# Nanobody mutations against nucleoid-associated protein ENG11_03785

The target is the bacterial nucleoid-associated protein ENG11_03785.

Target sequence: MFGGDFMKKIRQMQDALGNIQEELEKIRVEFSAGGDMVTVVLNGKKELVGIKLSPEVVNPDDVEMLEDLIVAAFRGAQQKVDEKIKEKMAQIVADLGINPEDLPGGLPV

Starting nanobody, numbered sequentially along the chain: QVQLVESGGGLVQPGGSLRLSCAASGFKIKYHVMSWVRQAPGEGFEWVSSISRKGTVSDGDSAKGRFTTSRDDAKNTLYLQMSNLQPEDTGVYYCATVAWAGVFGLEISWGQGTQVTVSS

All structures are computed, and binding changes reflect a prediction model's interface score rather than measurement.

## Tyr31Phe, Ser58Thr and Leu106Gly

This mutant is far inferior to the starting design by the score and has no reliable pose. In the starting design, binder Leu106 in CDR3 packs against target Ile10 and Met13, Ser58 in CDR2 meets target Phe2, and Tyr31 in CDR1 only grazes target Pro104. Glycine removes a hydrophobic side chain and loosens the loop, a plausible cost, though the mutations cannot be separated.

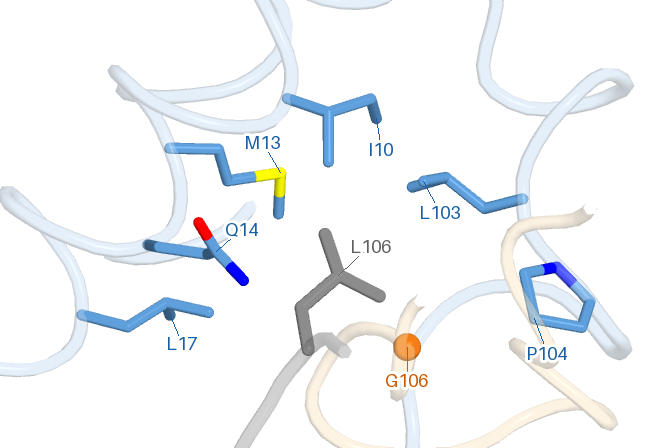
Leu106Gly is overlaid on the earlier pose near target Ile10, Met13 and Gln14, with the old side chain gray, the new orange and target residues blue. Each close-up shows one of several predicted models, with close polar atoms joined by dashes; the text follows the consensus of the predictions, so the two can differ.

## Glu107Arg and Ile108Arg

These CDR3 mutations are expected to hurt greatly, and the model cannot place the mutant with confidence. Binder Glu107 hardly reaches target Gln14, but Ile108 rests on target Met7 and Ile10. A charged arginine probably suits that nonpolar surface poorly.

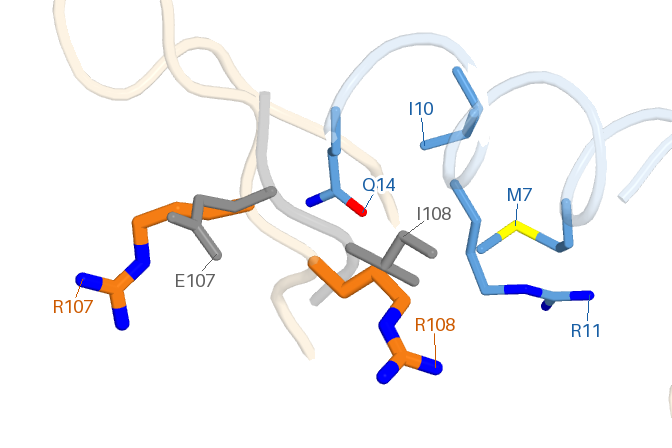
Glu107Arg and Ile108Arg are shown with target Met7, Ile10, Arg11 and Gln14.

## Val98Leu, Leu106Lys and Ile108Leu

The combination is predicted to be very harmful, leaving the pose uncertain. All three original CDR3 side chains touch target Ile10. Lysine brings charge to this hydrophobic patch while the leucines reshape the packing, and either could be responsible.

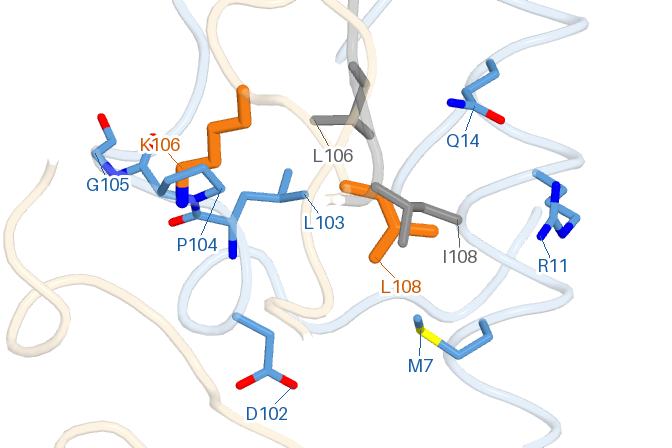
Leu106Lys and Ile108Leu are overlaid on the earlier pose near target Met7, Arg11 and Gln14.

## Ser50Val and Val103Met

This pair is predicted to be harmless, without a clear gain, so the starting sequence remains the working design. In the binder, Val50 gives CDR2 a new contact with target Phe6, and Met103 touches target Met89 as valine does. Extra nonpolar contact does not necessarily bring an advantage.

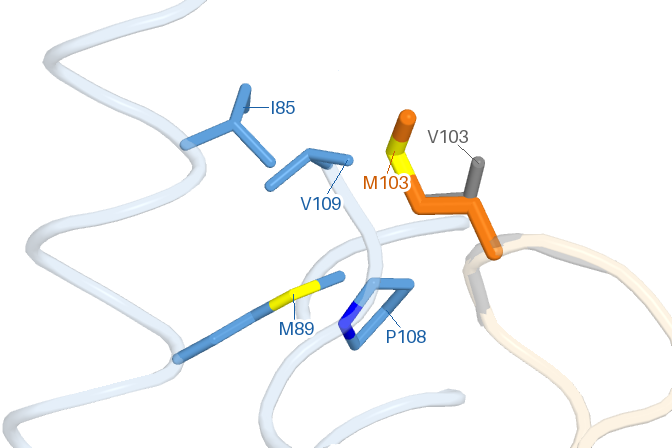
Val103Met is shown with target Ile85, Met89, Pro108 and Val109.

## Ser52Asn, Lys54Arg and Trp100Arg

The mutant is superior by the score and becomes the working design. In CDR3, binder Arg100 gives up tryptophan's packing on target Met13, Leu17 and Pro104, but keeps Pro108 and hydrogen-bonds to the target backbone at Pro104, Gly105 and Gly106. Arginine's hydrogen-bond donors may suit the carbonyls of this loop.

In CDR2, Asn52 gains contact with target Phe2, while Arg54, like the lysine, has no steady partner. Elsewhere, binder Ser35 reaches target Met7 and binder Arg53 loses target Glu101. No single mutation can be credited.

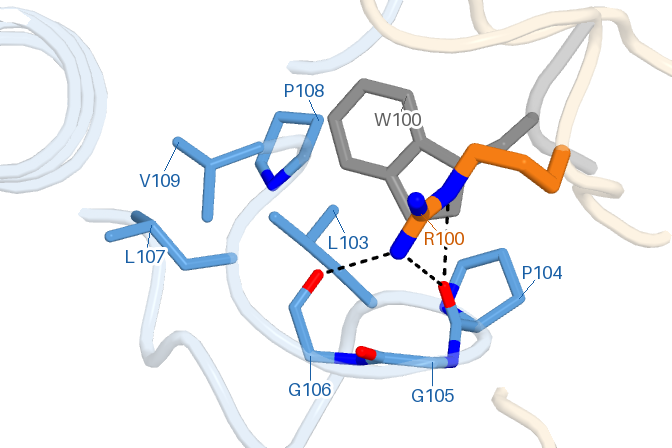
Trp100Arg is shown with target Pro104, Gly105, Gly106 and Pro108.

## Phe104Leu and Gly105Arg

Together these CDR3 mutations are expected to hurt severely, and no dependable pose emerges. In the working design, binder Phe104 lies against target Leu24, Ile85 and Met89, while binder Gly105 has no lasting contact. A smaller side chain beside a less flexible backbone may unsettle the loop.

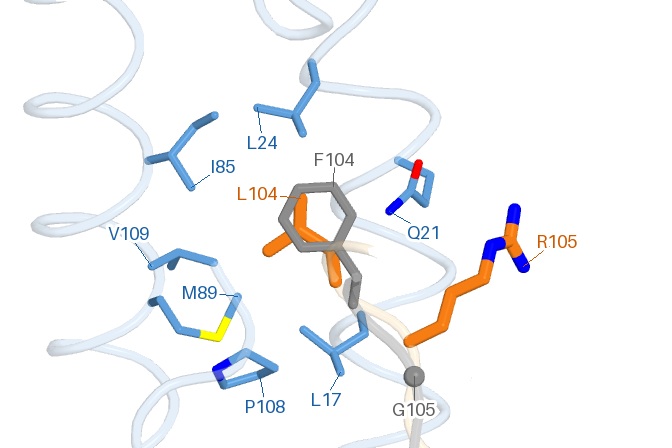
Phe104Leu and Gly105Arg are shown with target Leu24, Ile85 and Met89.

## His32Val and Ser35Met

By the score, this CDR1 mutant is far inferior, and its placement is uncertain. Valine removes the binder histidine ring that lies against target Pro104. Methionine may be too bulky where the small Ser35 meets target Met7.

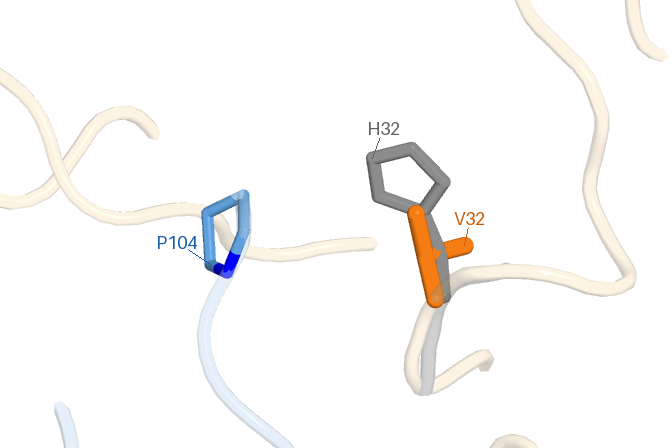
His32Val is overlaid on the earlier pose beside target Pro104.

## Ser35Leu, Val57Leu and Ser58Thr

These mutations are predicted to be very harmful, with no trustworthy pose. Binder Val57 has no steady contact, but Ser58 touches target Phe2 and hydrogen-bonds to the backbone of target Gly4. Both enlargements of Ser35 and both appearances of Thr58 accompany large losses, suggesting limited room at these sites.

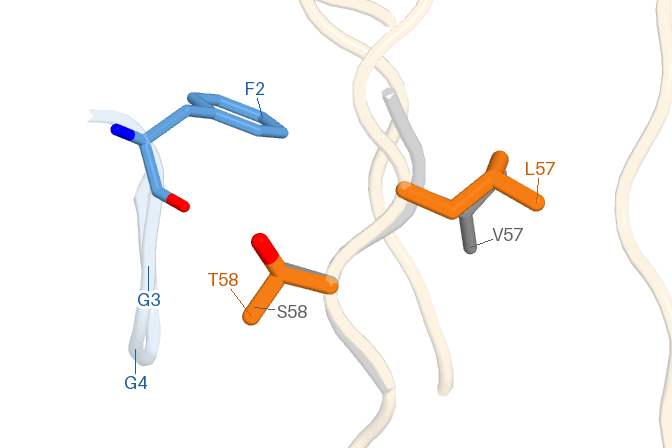
Ser58Thr and Val57Leu are overlaid on the earlier pose near target Phe2, Gly3 and Gly4.

## Val98Leu, Val103Asp and Leu106Gly

This CDR3 mutant is expected to hurt substantially and cannot be positioned reliably. In the working design, binder Val98 touches target Ile10 and Pro104, and Leu106 touches target Met13 and Pro104. Disturbing both probably weakens the hydrophobic packing, while Asp103 adds charge near target Pro108 and Val109.

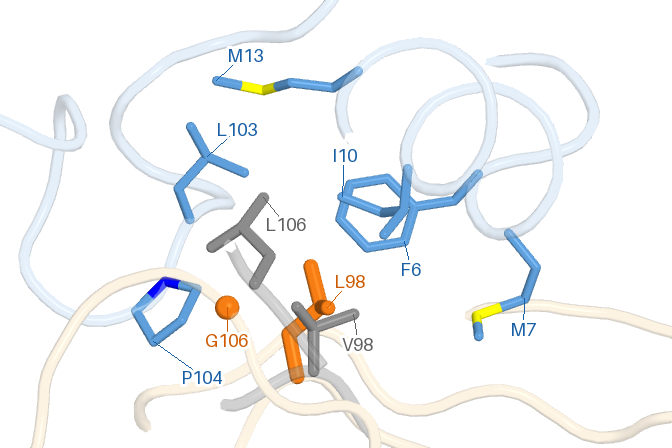
Val98Leu and Leu106Gly are overlaid on the earlier pose near target Ile10, Met13 and Pro104.

## Thr56Glu and Gly105Arg

The pair is predicted to be helpful and is carried into the working design. In CDR2, binder Glu56 touches target Phe2 as threonine does, and in CDR3 Arg105 has no steady partner, so direct contacts explain little. The gains appear elsewhere: binder Arg54 forms a salt bridge with target Asp102, and framework Trp47 reaches target Met7. Arg105 is evidently tolerated here, despite its part in an earlier loss.

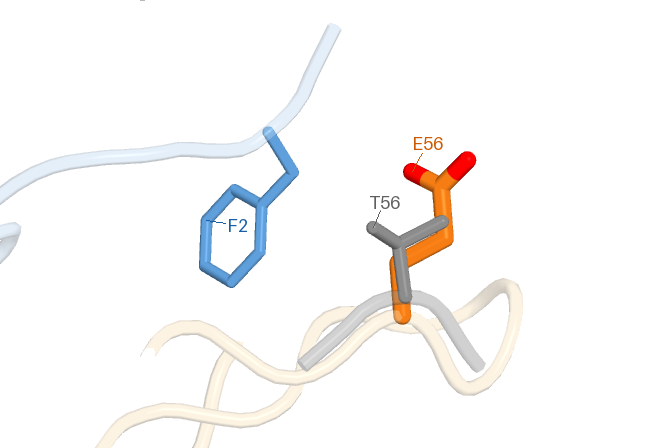
Thr56Glu is shown beside target Phe2.

## Ser50Met, Phe104Tyr and Glu107Ser

The score rates this mutant far inferior. Binder Met50 contacts target Phe6 instead of Phe2, and binder Glu56 also loses Phe2. Tyr104 keeps most of phenylalanine's partners but loses target Pro108, and Ser107 still only brushes target Gln14. Crowding at binder position 50 or a hydroxyl in a nonpolar site could explain the loss.

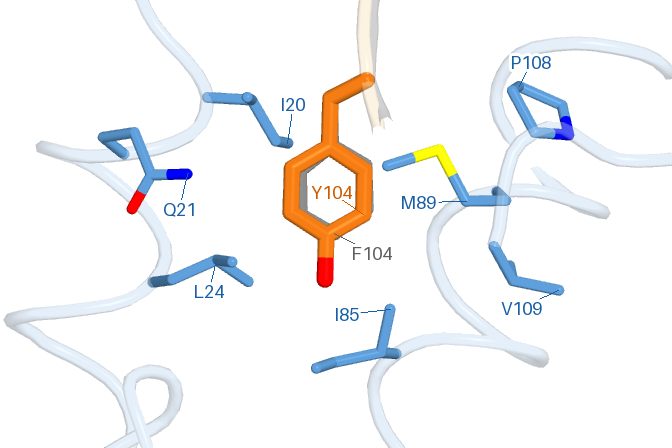
Phe104Tyr is shown with target Ile20, Leu24, Ile85, Met89 and Pro108.

## Lys30Ser, Tyr31Asn and Phe104Leu

These mutations are expected to hurt. Neither CDR1 position holds a steady contact before or after. Binder Leu104 loses target Ile20 and Leu24, while gaining Gln21 and a backbone hydrogen bond to Pro108. Binder Arg100 trades its hydrogen bonds to target Pro104 and Gly106 for bonding to Val109, suggesting a less favorable seating of CDR3.

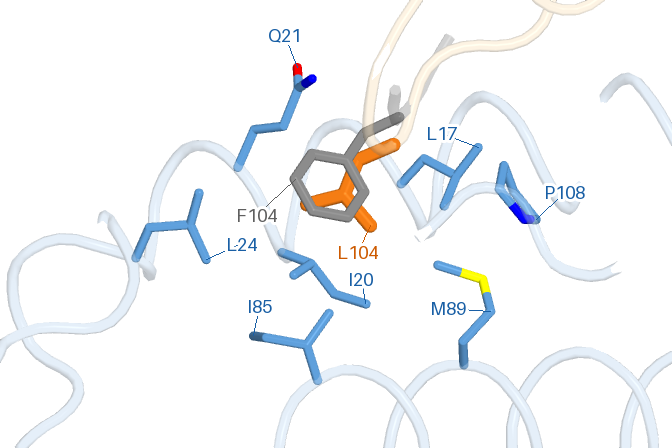
Phe104Leu is shown with target Ile20, Gln21, Leu24, Ile85, Met89 and Pro108.

## Asn52Ser, Glu56Ser and Arg100Trp

The mutant is predicted to be very harmful. Both new binder serines lose target Phe2, and the salt bridge from Arg54 to target Asp102 disappears, as do the Ser35 and Trp47 contacts with target Met7. Trp100 keeps the backbone hydrogen bonds and adds packing on target Leu17, Met89 and Pro104, which apparently cannot compensate.

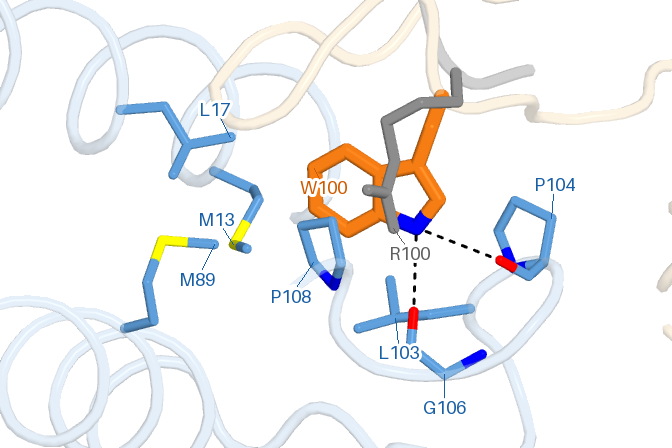
Arg100Trp is shown with target Leu17, Met89, Pro104, Gly106 and Pro108.

## Ser58Ala and Phe104Leu

This pair is inferior by the score. Binder Ala58 still touches target Phe2 and Gly3 but lacks the hydroxyl for bonding to Gly4. Leu104 exchanges packing on target Ile20, Ile85 and Pro108 for Leu17 and Gln21, and gains hydrogen bonds through its backbone. Either the missing hydroxyl or the altered packing may account for the decline.

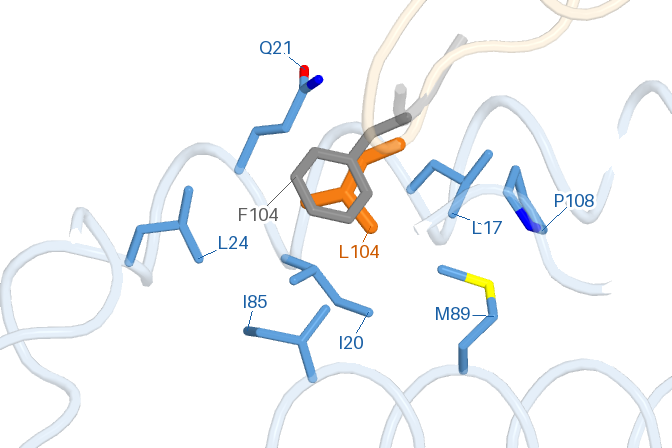
Phe104Leu is shown with target Leu17, Ile20, Gln21, Ile85 and Pro108.

## Ala99Ile, Arg100Trp and Phe104Leu

These CDR3 mutations are predicted to be harmful. Binder Ile99, like alanine, scarcely touches target Pro104. Trp100 spreads onto target Met13, Leu17 and Met89, while Leu104 loses target Ile85 and Pro108. Binder Ser35 and Trp47 again lose target Met7, hinting that tryptophan's local packing comes at a cost elsewhere.

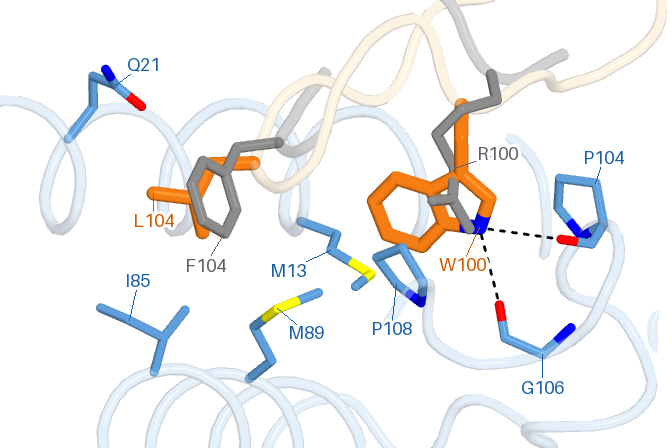
Arg100Trp and Phe104Leu are shown with target Met13, Ile85, Met89, Pro104 and Pro108.

## Val103Pro and Phe104Leu

The mutant is predicted to be harmless, ranking about level with the working design, which is retained. Binder Pro103 loses valine's contact with target Val109. Leu104 keeps target Ile20 and Met89, loses Leu24 and Ile85, and forms a backbone hydrogen bond with Pro108. Proline may shape CDR3 to accommodate leucine, so the aromatic ring appears dispensable in this setting.

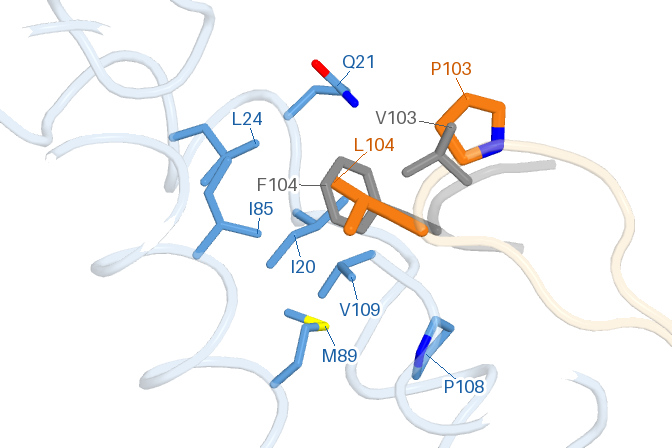
Val103Pro and Phe104Leu are shown with target Ile20, Met89, Pro108 and Val109.

## Ser50Thr, Arg54Gly and Glu107Trp

This combination is expected to hurt greatly and yields no convincing pose. Binder Gly54 cannot make arginine's salt bridges to target Glu101 and Asp102, a likely cost. Thr50 adds a branch beside target Phe2, and Trp107 adds bulk near target Gln14, so crowding may also contribute.

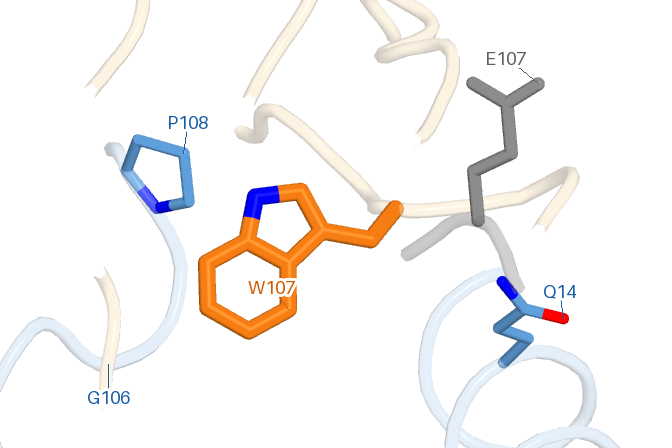
Glu107Trp is shown with target Gln14, Gly106 and Pro108.

## What the target favors

The best design carries Ser52Asn, Lys54Arg, Thr56Glu, Trp100Arg and Gly105Arg. It is far superior to the start by the score, with a moderately confident predicted interface.

Final sequence: QVQLVESGGGLVQPGGSLRLSCAASGFKIKYHVMSWVRQAPGEGFEWVSSINRRGEVSDGDSAKGRFTTSRDDAKNTLYLQMSNLQPEDTGVYYCATVARAGVFRLEISWGQGTQVTVSS

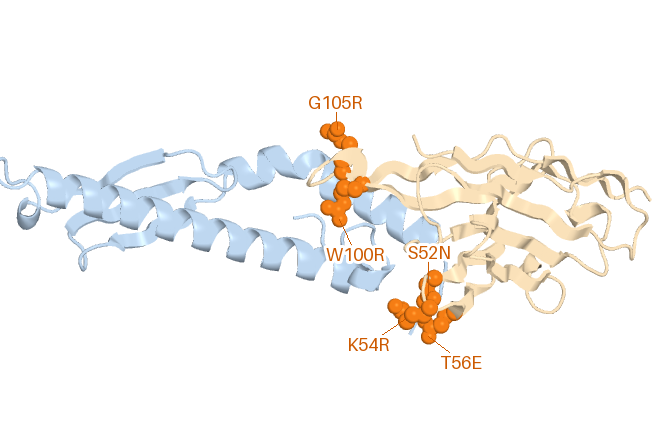
The final complex shows the target in pale blue and the binder in pale orange, with side chains that differ from the start as orange spheres.

The predictions favor a hydrophobic CDR3 against the target's helices, though every inference rests on combined mutations. Binder Val98, Leu106 and Ile108 cover target Met7, Ile10 and Met13. Binder Phe104 spans target Ile20, Leu24, Ile85 and Met89, and leucine matches it only alongside Pro103.

The target's loops appear to favor polar partners. Binder Arg100 donates hydrogen bonds to the backbone of target Pro104 and Gly106, Arg54 pairs with target Glu101 and Asp102, and the Ser58 hydroxyl bonds to target Gly4. Binder Asn52 and Glu56 supply side chains long enough to meet target Phe2, while the small Ser35 and aromatic Trp47 meet target Met7.

The predictions argue against charge at binder positions 106 and 108, glycine at 54 or 106, enlargement at 35, 58 or 98, and a return to tryptophan at 100. They favor keeping contact with the target's N-terminal segment and C-terminal loop together over adding packing at one site.